Biochemist: The target is a peptidase M48 domain-containing protein from Bacteriovoracales: MINAIKKTFTKNTEEQNLPLVDFSDPAHHWIVSNPHIFRFFQDILGQLDEEECESLASYGQLVFLESQGMYSSVIPSHGDKTFVLIYPQLLKLIRSADNEMAQAVIFHELGHLYYRHFTMRSQIGEMTKQIEADEFSIRHGHALGLFNFLKGMPITTEVSQRLEMIRLRT

The starting binder is this nanobody: QVQLVESGGGLVQAGDSLRLSCAASGRTESIVAMGWFRQAPGKERERVASIRGIGNIPDYADSVKGRFTISRDNAKRTLYLQMNTLKPEDTAVYYCAARDFSAKRYWGQGTQVTVSS

This is the structural model for those sequences.
């Protein structure tokens, strides 16, 4: 009994030792084949602390895919993977020499995962979820990049409220 | 691929100091954070201290704040844990850990620290 339990526990621990992002996955060829893009994602992952890495790893491995859309979106927990879709306008920001706005947007998406916005029936409104995701970006030092990104978007009630909340923090 | 080798453990008396070392080898350029964990008999492994980023930003468990100091010598690729004012409850196997830019973790084999009353 005890030996069987130990073997099961050890096997699950080995499975959970996978990297948060597997850069050898063929899905990530578009990242690793471009040194500038590769450095961008390495910088993102290097900014995460131990608790944040553990929290994000609970969603399995993160897979960053090029796709079509406005900027980015998240498809949480599909099997052992969670997908972060990168759309052309965000990819343009990632490729720029000053990619601070792109870092702010990626941290905003990681904030949705970190604060569990996809995993529970919640009394939290959609605006509160956006503010919490923004906070994740801000706490990693990306307040200015996030503010500048939002200033470039069409003015909506959401965008205006998020801009005001960032301004009050700076 | 990263290999971590701990040293400096031993048997000491309460109130003593001890310095642990962790030598890193292999593809160490990919390492973005390093730290110390410990596991006492019958208990789960717990974080003791970590250091991350270019600025060597330290972080400590509450139980060791003020007594333990983590530091890193980048030229020697070595992580240190200075443990002062040791207590019997600090008795454990101490593990060096590293995290690379893909957030994969690497573990050393551990070094025993025993603090007698």
């Amino acid at each position: 009994m005890i030996n069987a339990i130990k073997k099961t526990f050890t096997k699950n621990t080995e499975e959970q030792n996978l990297p948060l992002v597997d850069f050898s996955d063929p899905a990530h060829h578009w990242i690793v084949s471009n040194p500038h893009i590769f450095r961008f994602f390495q910088d993102i992952l290097g900014q995460l602390d131990e608790e944040e890495c553990e929290s994000l790893a609970s969603y399995g491995q993160l897979v960053f895919l090029e796709s079509q859309g406005m900027y980015s979106s998240v498809i949480p927990s599909h099997g052992d993977k969670t997908f972060v879709l990168i759309y052309p306008q965000l990819l343009k920001l990632i490729r720029s020499a000053d990619n601070e706005m792109a870092q702010a947007v990626i941290f905003h998406e990681l904030g949705h995962l970190y604060y569990r916005h996809f995993t529970m029936r919640s009394q939290i409104g959609e605006m509160t979820k956006q503010i919490e995701a923004d906070e994740f970006s801000i706490r990693h030092g990306h307040a200015l990049g996030l503010f500048n990104f939002l200033k470039g978007m069409p003015i909506t009630t959401e965008v205006s409220q998020r801009l005001e909340m960032i301004r009050l923090r700076t | 691929q990263v290999q971590l080798v701990e040293s400096g453990g031993g048997l000491v008396q309460a109130g003593d100091s001890l310095r642990l070392s962790c030598a890193a080898s292999g593809r160490t350029e990919s390492i973005v954070a390093m730290g110390w964990f410990r596991q006492a008999p019958g208990k789960e492994r717990e974080r003791v201290a970590s250091i991350r980023g270019i600025g060597n930003i330290p972080d400590y468990a509450d139980s060791v704040k003020g007594r333990f100091t983590i530091s890193r010598d980048n030229a020697k690729r070595t992580l240190y844990l200075q443990m002062n004012t040791l207590k019997p409850e600090d008795t454990a196997v101490y593990y060096c850990a590293a995290r690379d830019f893909s957030a994969k973790r690497y573990w050393g084999q551990g070094t025993q620290v025993t603090v007698s009353s």

Structural biologist: All structures and binding effects here are computed estimates, untested by experiment.

Biochemist: What does the first step, F101Q+S102A in the binder's CDR3, do?

Structural biologist: The starting design has no reliable pose, so the partners of its Phe101 and Ser102 are unknown. The pair is predicted to be harmful and is dropped. The variant cannot be placed either, leaving the cause open.

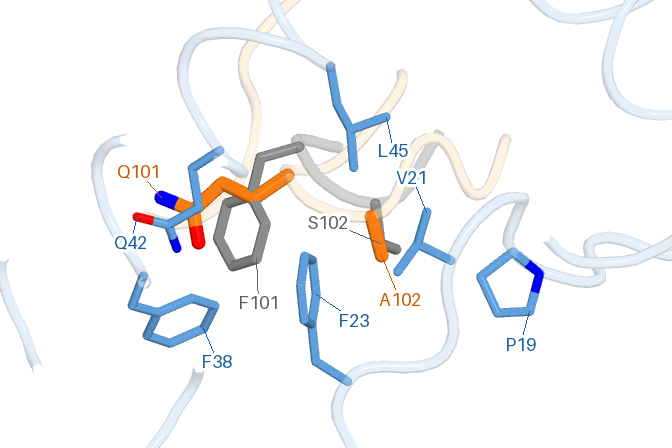
F101Q+S102A, with old side chains gray, new ones orange, and target residues, including Phe23, Phe38 and Gln42, blue. Here and below, any dashes link polar atoms that lie close in one sampled model; a bond that most other predictions lack is treated as absent in the text.

Biochemist: What about P58T in CDR2?

Structural biologist: Binder Pro58 likewise has no assignable contacts. The change is expected to enhance affinity, and this variant becomes the parent. Thr58 makes no consistent contact with the target, so the benefit may be indirect, perhaps from relaxing proline's constraint on the backbone.

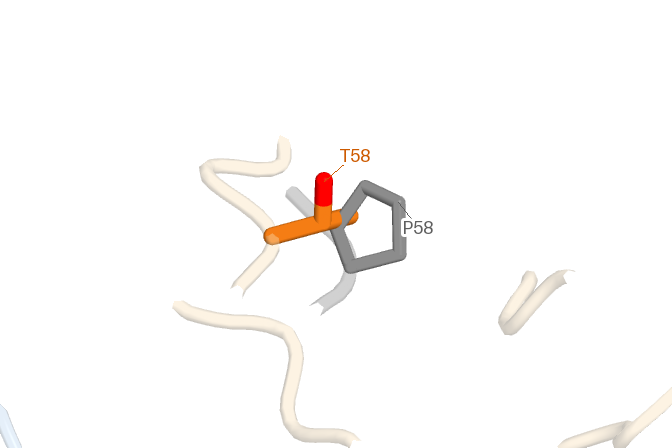
P58T, with no target residue near enough to draw.

Biochemist: And R99F in CDR3?

Structural biologist: Binder Arg99 hydrogen-bonds to the target backbone at Leu45 and Leu48, rests against Glu50 and Cys53, and forms a salt bridge with Glu50. The variant is predicted to bind much more weakly. Its placement becomes uncertain, plausibly because phenylalanine supplies neither the charge nor the hydrogen bonds.

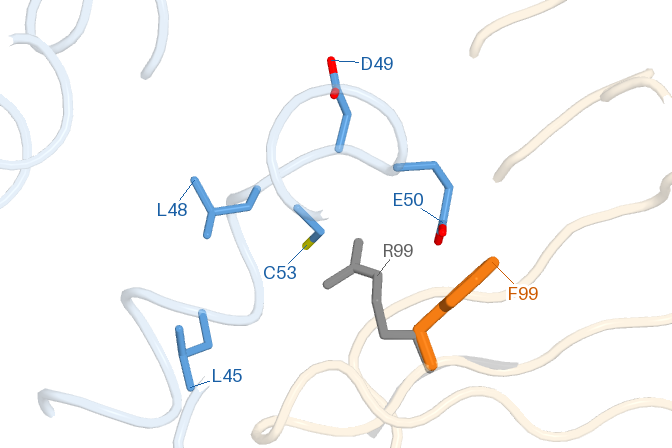
R99F overlaid on the parent's pose, near target Leu45, Leu48, Glu50 and Cys53.

Biochemist: How does D59E+S102T fare?

Structural biologist: Binder Asp59, in CDR2, lies near the like-charged target Asp49. Binder Ser102 makes backbone-to-backbone hydrogen bonds with target Leu20 and Val21 and touches Phe23. This step is expected to reduce affinity sharply, and no dependable pose emerges. Glutamate keeps the negative charge and threonine's branch may crowd the paired backbones, but their effects cannot be separated.

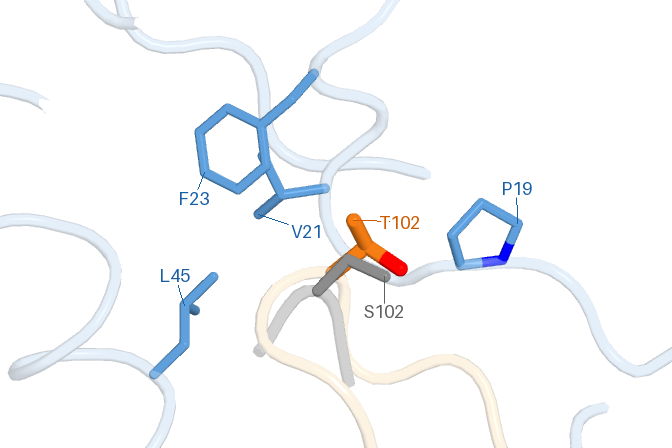
S102T beside target Pro19, Val21, Phe23 and Leu45.

Biochemist: What happens with S102M+K104Y?

Structural biologist: Binder Ser102 pairs with that target loop, while Lys104, also in CDR3, lies against target Asn17 and Pro19. The combination is predicted to be very harmful. The binder has no clear position, possibly because of the added bulk or the lost charge.

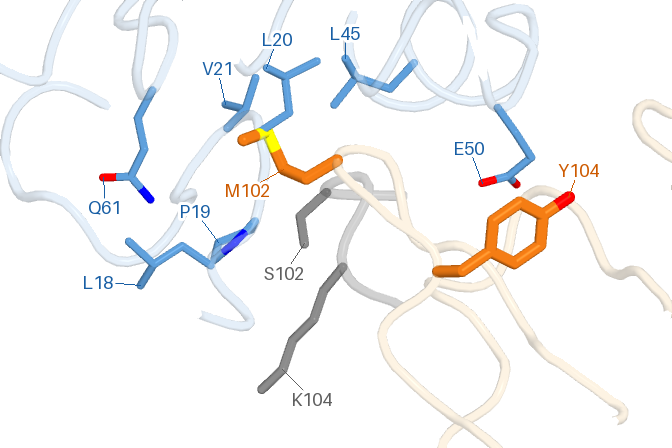
S102M+K104Y overlaid on the parent's pose, near target Leu18, Pro19, Leu20 and Val21.

Biochemist: And S102A+R105S?

Structural biologist: Besides Ser102 on the target loop, this replaces CDR3's Arg105, which forms salt bridges with target Glu50 and Glu54 and hydrogen-bonds through its backbone to Asn17. The design is predicted to bind far more weakly, with no settled pose. Losing the salt bridges is a likely cause, though the alanine may contribute.

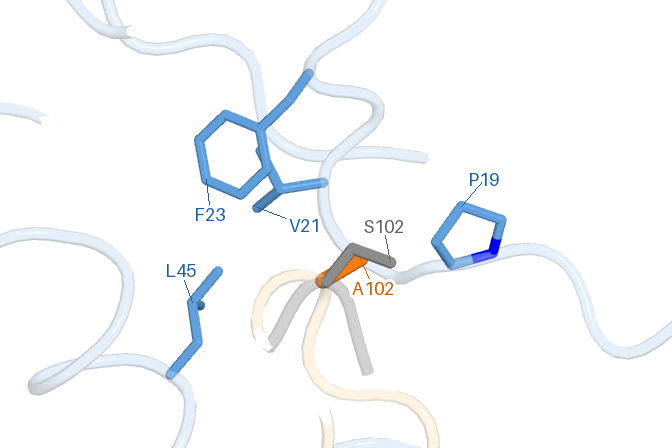
S102A beside target Pro19, Val21, Phe23 and Leu45.

Biochemist: What does R99P do?

Structural biologist: The parent's Arg99 engages target Glu50, Cys53 and the nearby backbone. Proline is expected to reduce affinity greatly. The complex is again poorly defined, and since two very different replacements fare alike, arginine's charge and reach probably matter.

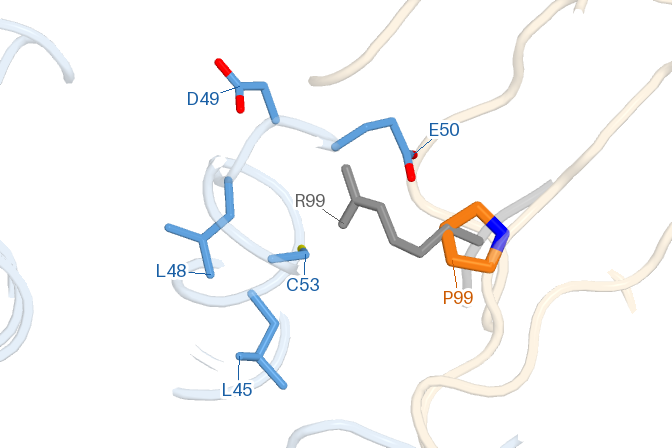
R99P overlaid on the parent's pose, near target Leu45, Leu48, Glu50 and Cys53.

Biochemist: How about V32L+R105K?

Structural biologist: Binder Val32, in CDR1, sits against target Gly46, and binder Arg105 spans target Glu50 and Glu54. Together the changes are predicted to be harmful. No trustworthy contacts remain to inspect. Lysine keeps the charge without arginine's broad hydrogen-bonding group, but leucine could equally be responsible.

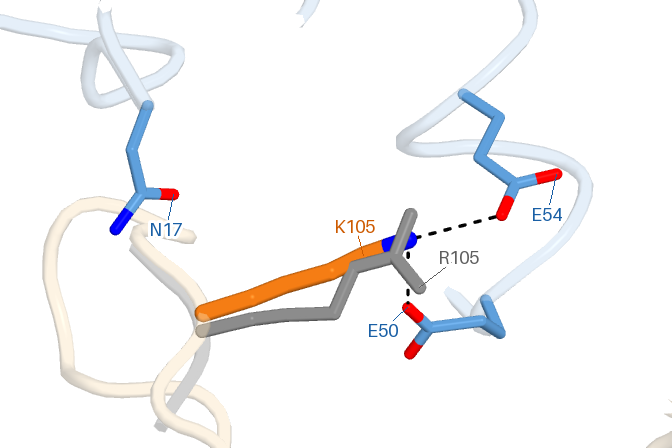
R105K near target Asn17, Glu50 and Glu54.

Biochemist: And V32L alone?

Structural biologist: The parent, still carrying only P58T, has Val32 against target Gly46. The variant is predicted to bind more weakly and lacks a reliable pose. Leucine may be too long for this close approach to the target helix. The previous result therefore need not be due to R105K.

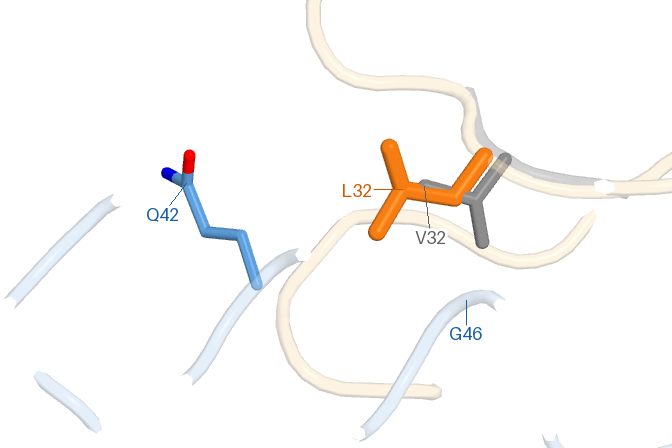
V32L near target Gln42 and Gly46.

Biochemist: What comes of V32T+F101N?

Structural biologist: Binder Val32 meets target Gly46, and binder Phe101 lies against target Phe23, Phe38 and Gln42. This step is expected to enhance affinity greatly, and both changes are kept. The pose shifts: Thr32 only grazes Gly46, and Asn101 retains just Gln42. Binder Asp59 is no longer close to target Asp49, while binder Arg99 loses its hydrogen bond to target Leu48. Compact polar side chains may allow a better seating with less repulsion, but neither change can take the credit alone.

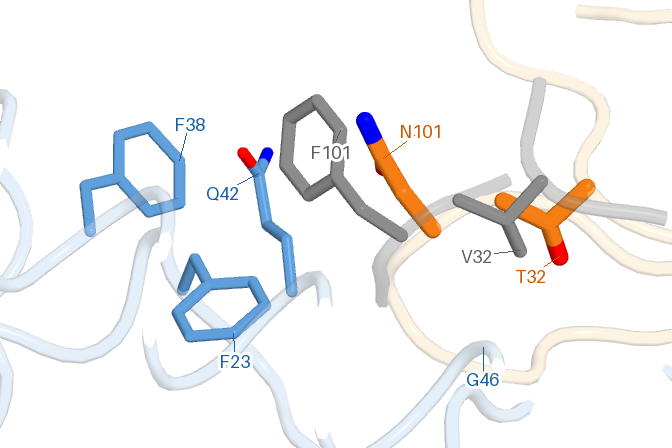
V32T+F101N with target Phe23, Phe38, Gln42 and Gly46.

Biochemist: What about S102L on this parent?

Structural biologist: Binder Ser102 still pairs with target Leu20 and Val21 and touches Phe23. Leucine is predicted to be very harmful, leaving the pose unresolved. Although the hydrogen bonds involve only backbone, a larger side chain could hold the chains too far apart to form them.

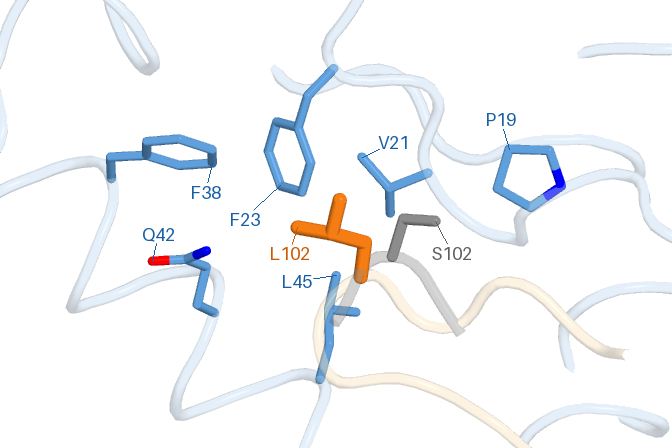
S102L amid target Val21, Phe23, Phe38 and Leu45.

Biochemist: And G53F+K104R?

Structural biologist: Binder Gly53, in CDR2, has no regular partner. Binder Lys104 hydrogen-bonds to the backbone of target Asn17 and lies along Asn17, Leu18 and Pro19. The variant is predicted to bind much more tightly and becomes the parent. Arg104 keeps the hydrogen bond and the Pro19 contact. Phe53 finds no lasting partner, but its neighbor Ile54 now meets target Gly46 and Gln47. Replacing glycine may reshape CDR2, though neither change is tested separately.

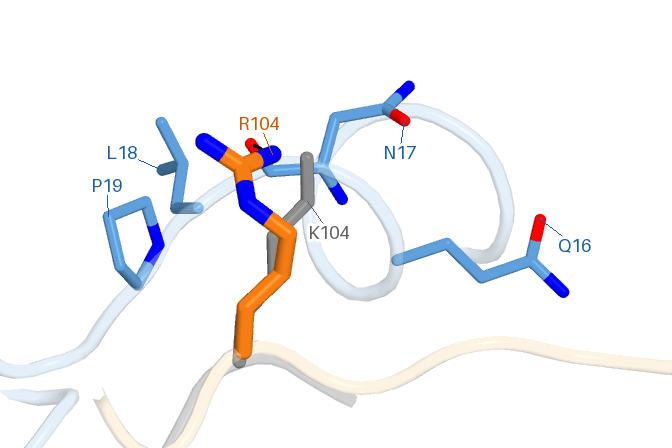
K104R beside target Gln16, Asn17, Leu18 and Pro19.

Biochemist: How does N101T+R104Y turn out?

Structural biologist: Binder Asn101 touches target Gln42, and binder Arg104 engages target Asn17 and Pro19. The pair is expected to reduce affinity severely, and the binder cannot be placed with confidence. Tyrosine may fail to reproduce the hydrogen bond to Asn17, or threonine may distort CDR3.

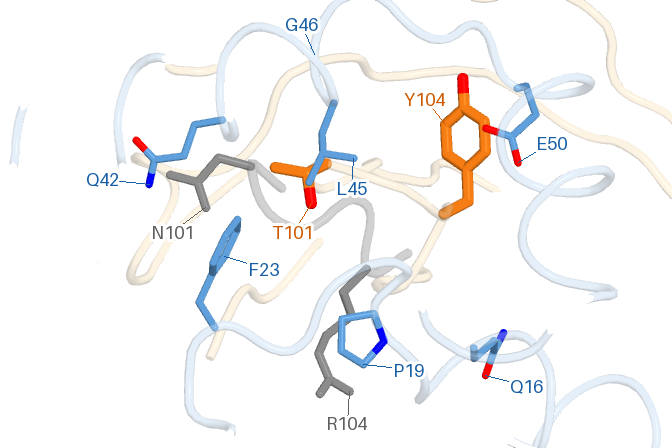
N101T+R104Y overlaid on the parent's pose, near target Pro19, Phe23 and Gln42.

Biochemist: What does R104Q do?

Structural biologist: The parent's Arg104 hydrogen-bonds to the backbone of target Asn17 and rests on Pro19. Glutamine is predicted to be harmful. Yet it keeps both interactions and also packs against Asn17, while binder Arg99 regains its bond to target Leu48. The contacts do not explain the result; the lost positive charge may matter.

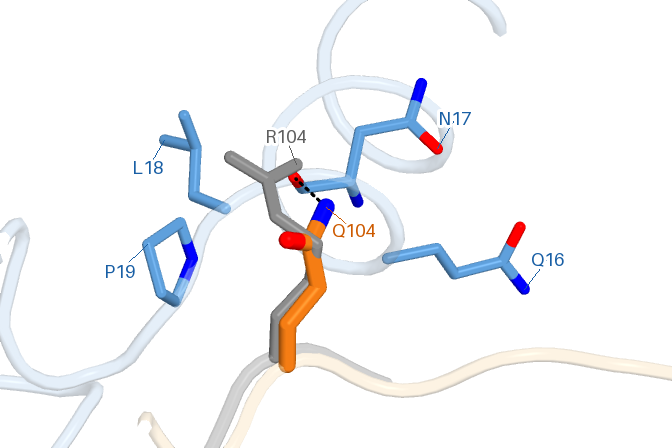
R104Q beside target Gln16, Asn17, Leu18 and Pro19.

Biochemist: And S102M by itself?

Structural biologist: Binder Ser102 lies along target Leu20 and Val21, next to Phe23. With methionine, the design is predicted to bind far more weakly and has no well-defined pose. Even a flexible side chain seems too large here.

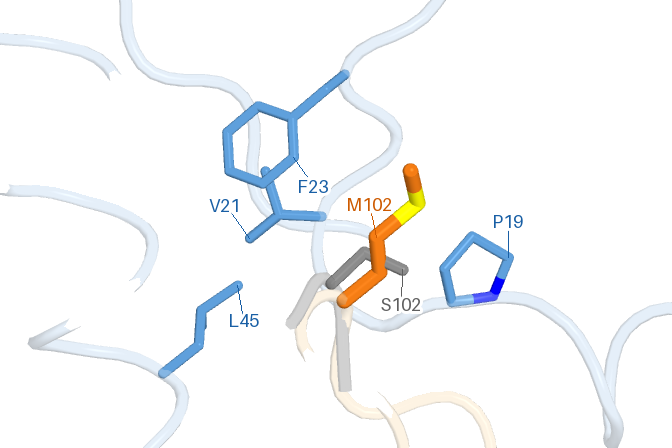
S102M beside target Pro19, Val21, Phe23 and Leu45.

Biochemist: What about R99M+R105M?

Structural biologist: Binder Arg99 forms a salt bridge with target Glu50 and touches Cys53, while binder Arg105 pairs with target Glu50 and Glu54. This step is predicted to be highly harmful, and no convincing pose remains. Methionine offers length without charge, which suggests that packing alone cannot satisfy this acidic patch.

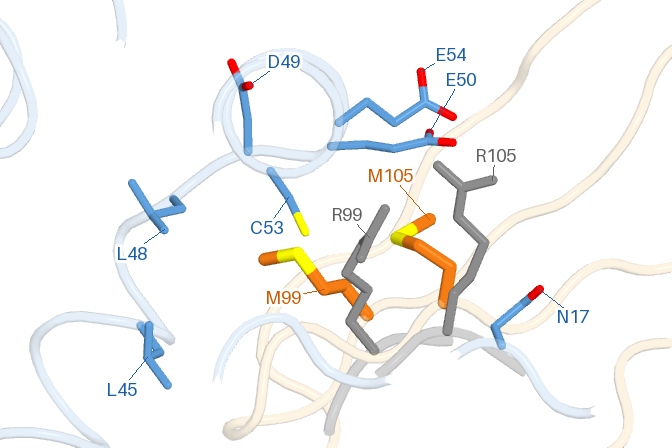
R99M+R105M near target Asn17, Glu50, Cys53 and Glu54.

Biochemist: Which design is best overall?

Structural biologist: The one carrying V32T+G53F+P58T+F101N+K104R. It has a confidently modeled interface and is predicted to bind much more tightly than the start: QVQLVESGGGLVQAGDSLRLSCAASGRTESITAMGWFRQAPGKERERVASIRFIGNITDYADSVKGRFTISRDNAKRTLYLQMNTLKPEDTAVYYCAARDNSARRYWGQGTQVTVSS

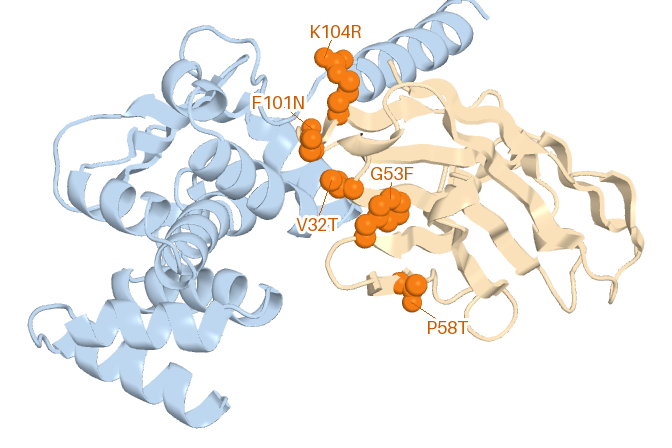
The final complex, with the target pale blue, the binder pale orange, and side chains that differ from the start as orange spheres.

Biochemist: So what does this target want from a binder?

Structural biologist: The predictions favor an interface led by CDR3. Binder Arg99 and Arg105 supply positive charge to target Glu50 and Glu54. Binder Ser102 is small enough to pair its backbone with target Leu20 and Val21, and the adjacent binder Ala103 rests on Leu20. Position 104 favors a long, positive side chain reaching target Asn17 and Pro19. The compact, polar binder residues Thr32 and Asn101 are favored as a pair, facing target Gly46 and Gln42.

In CDR2, Ile54 covers target Asp43, Gly46 and Gln47, and binder Arg52 hydrogen-bonds to the Gln47 backbone. Framework Phe37 and Arg47 lie against target Glu50. None of these supporting residues is varied, so their importance is untested. Binder Thr58, and possibly Phe53, appear to help indirectly.

The predictions argue against removing the positive charges from CDR3, enlarging the side chain at binder position 102, or putting leucine at position 32.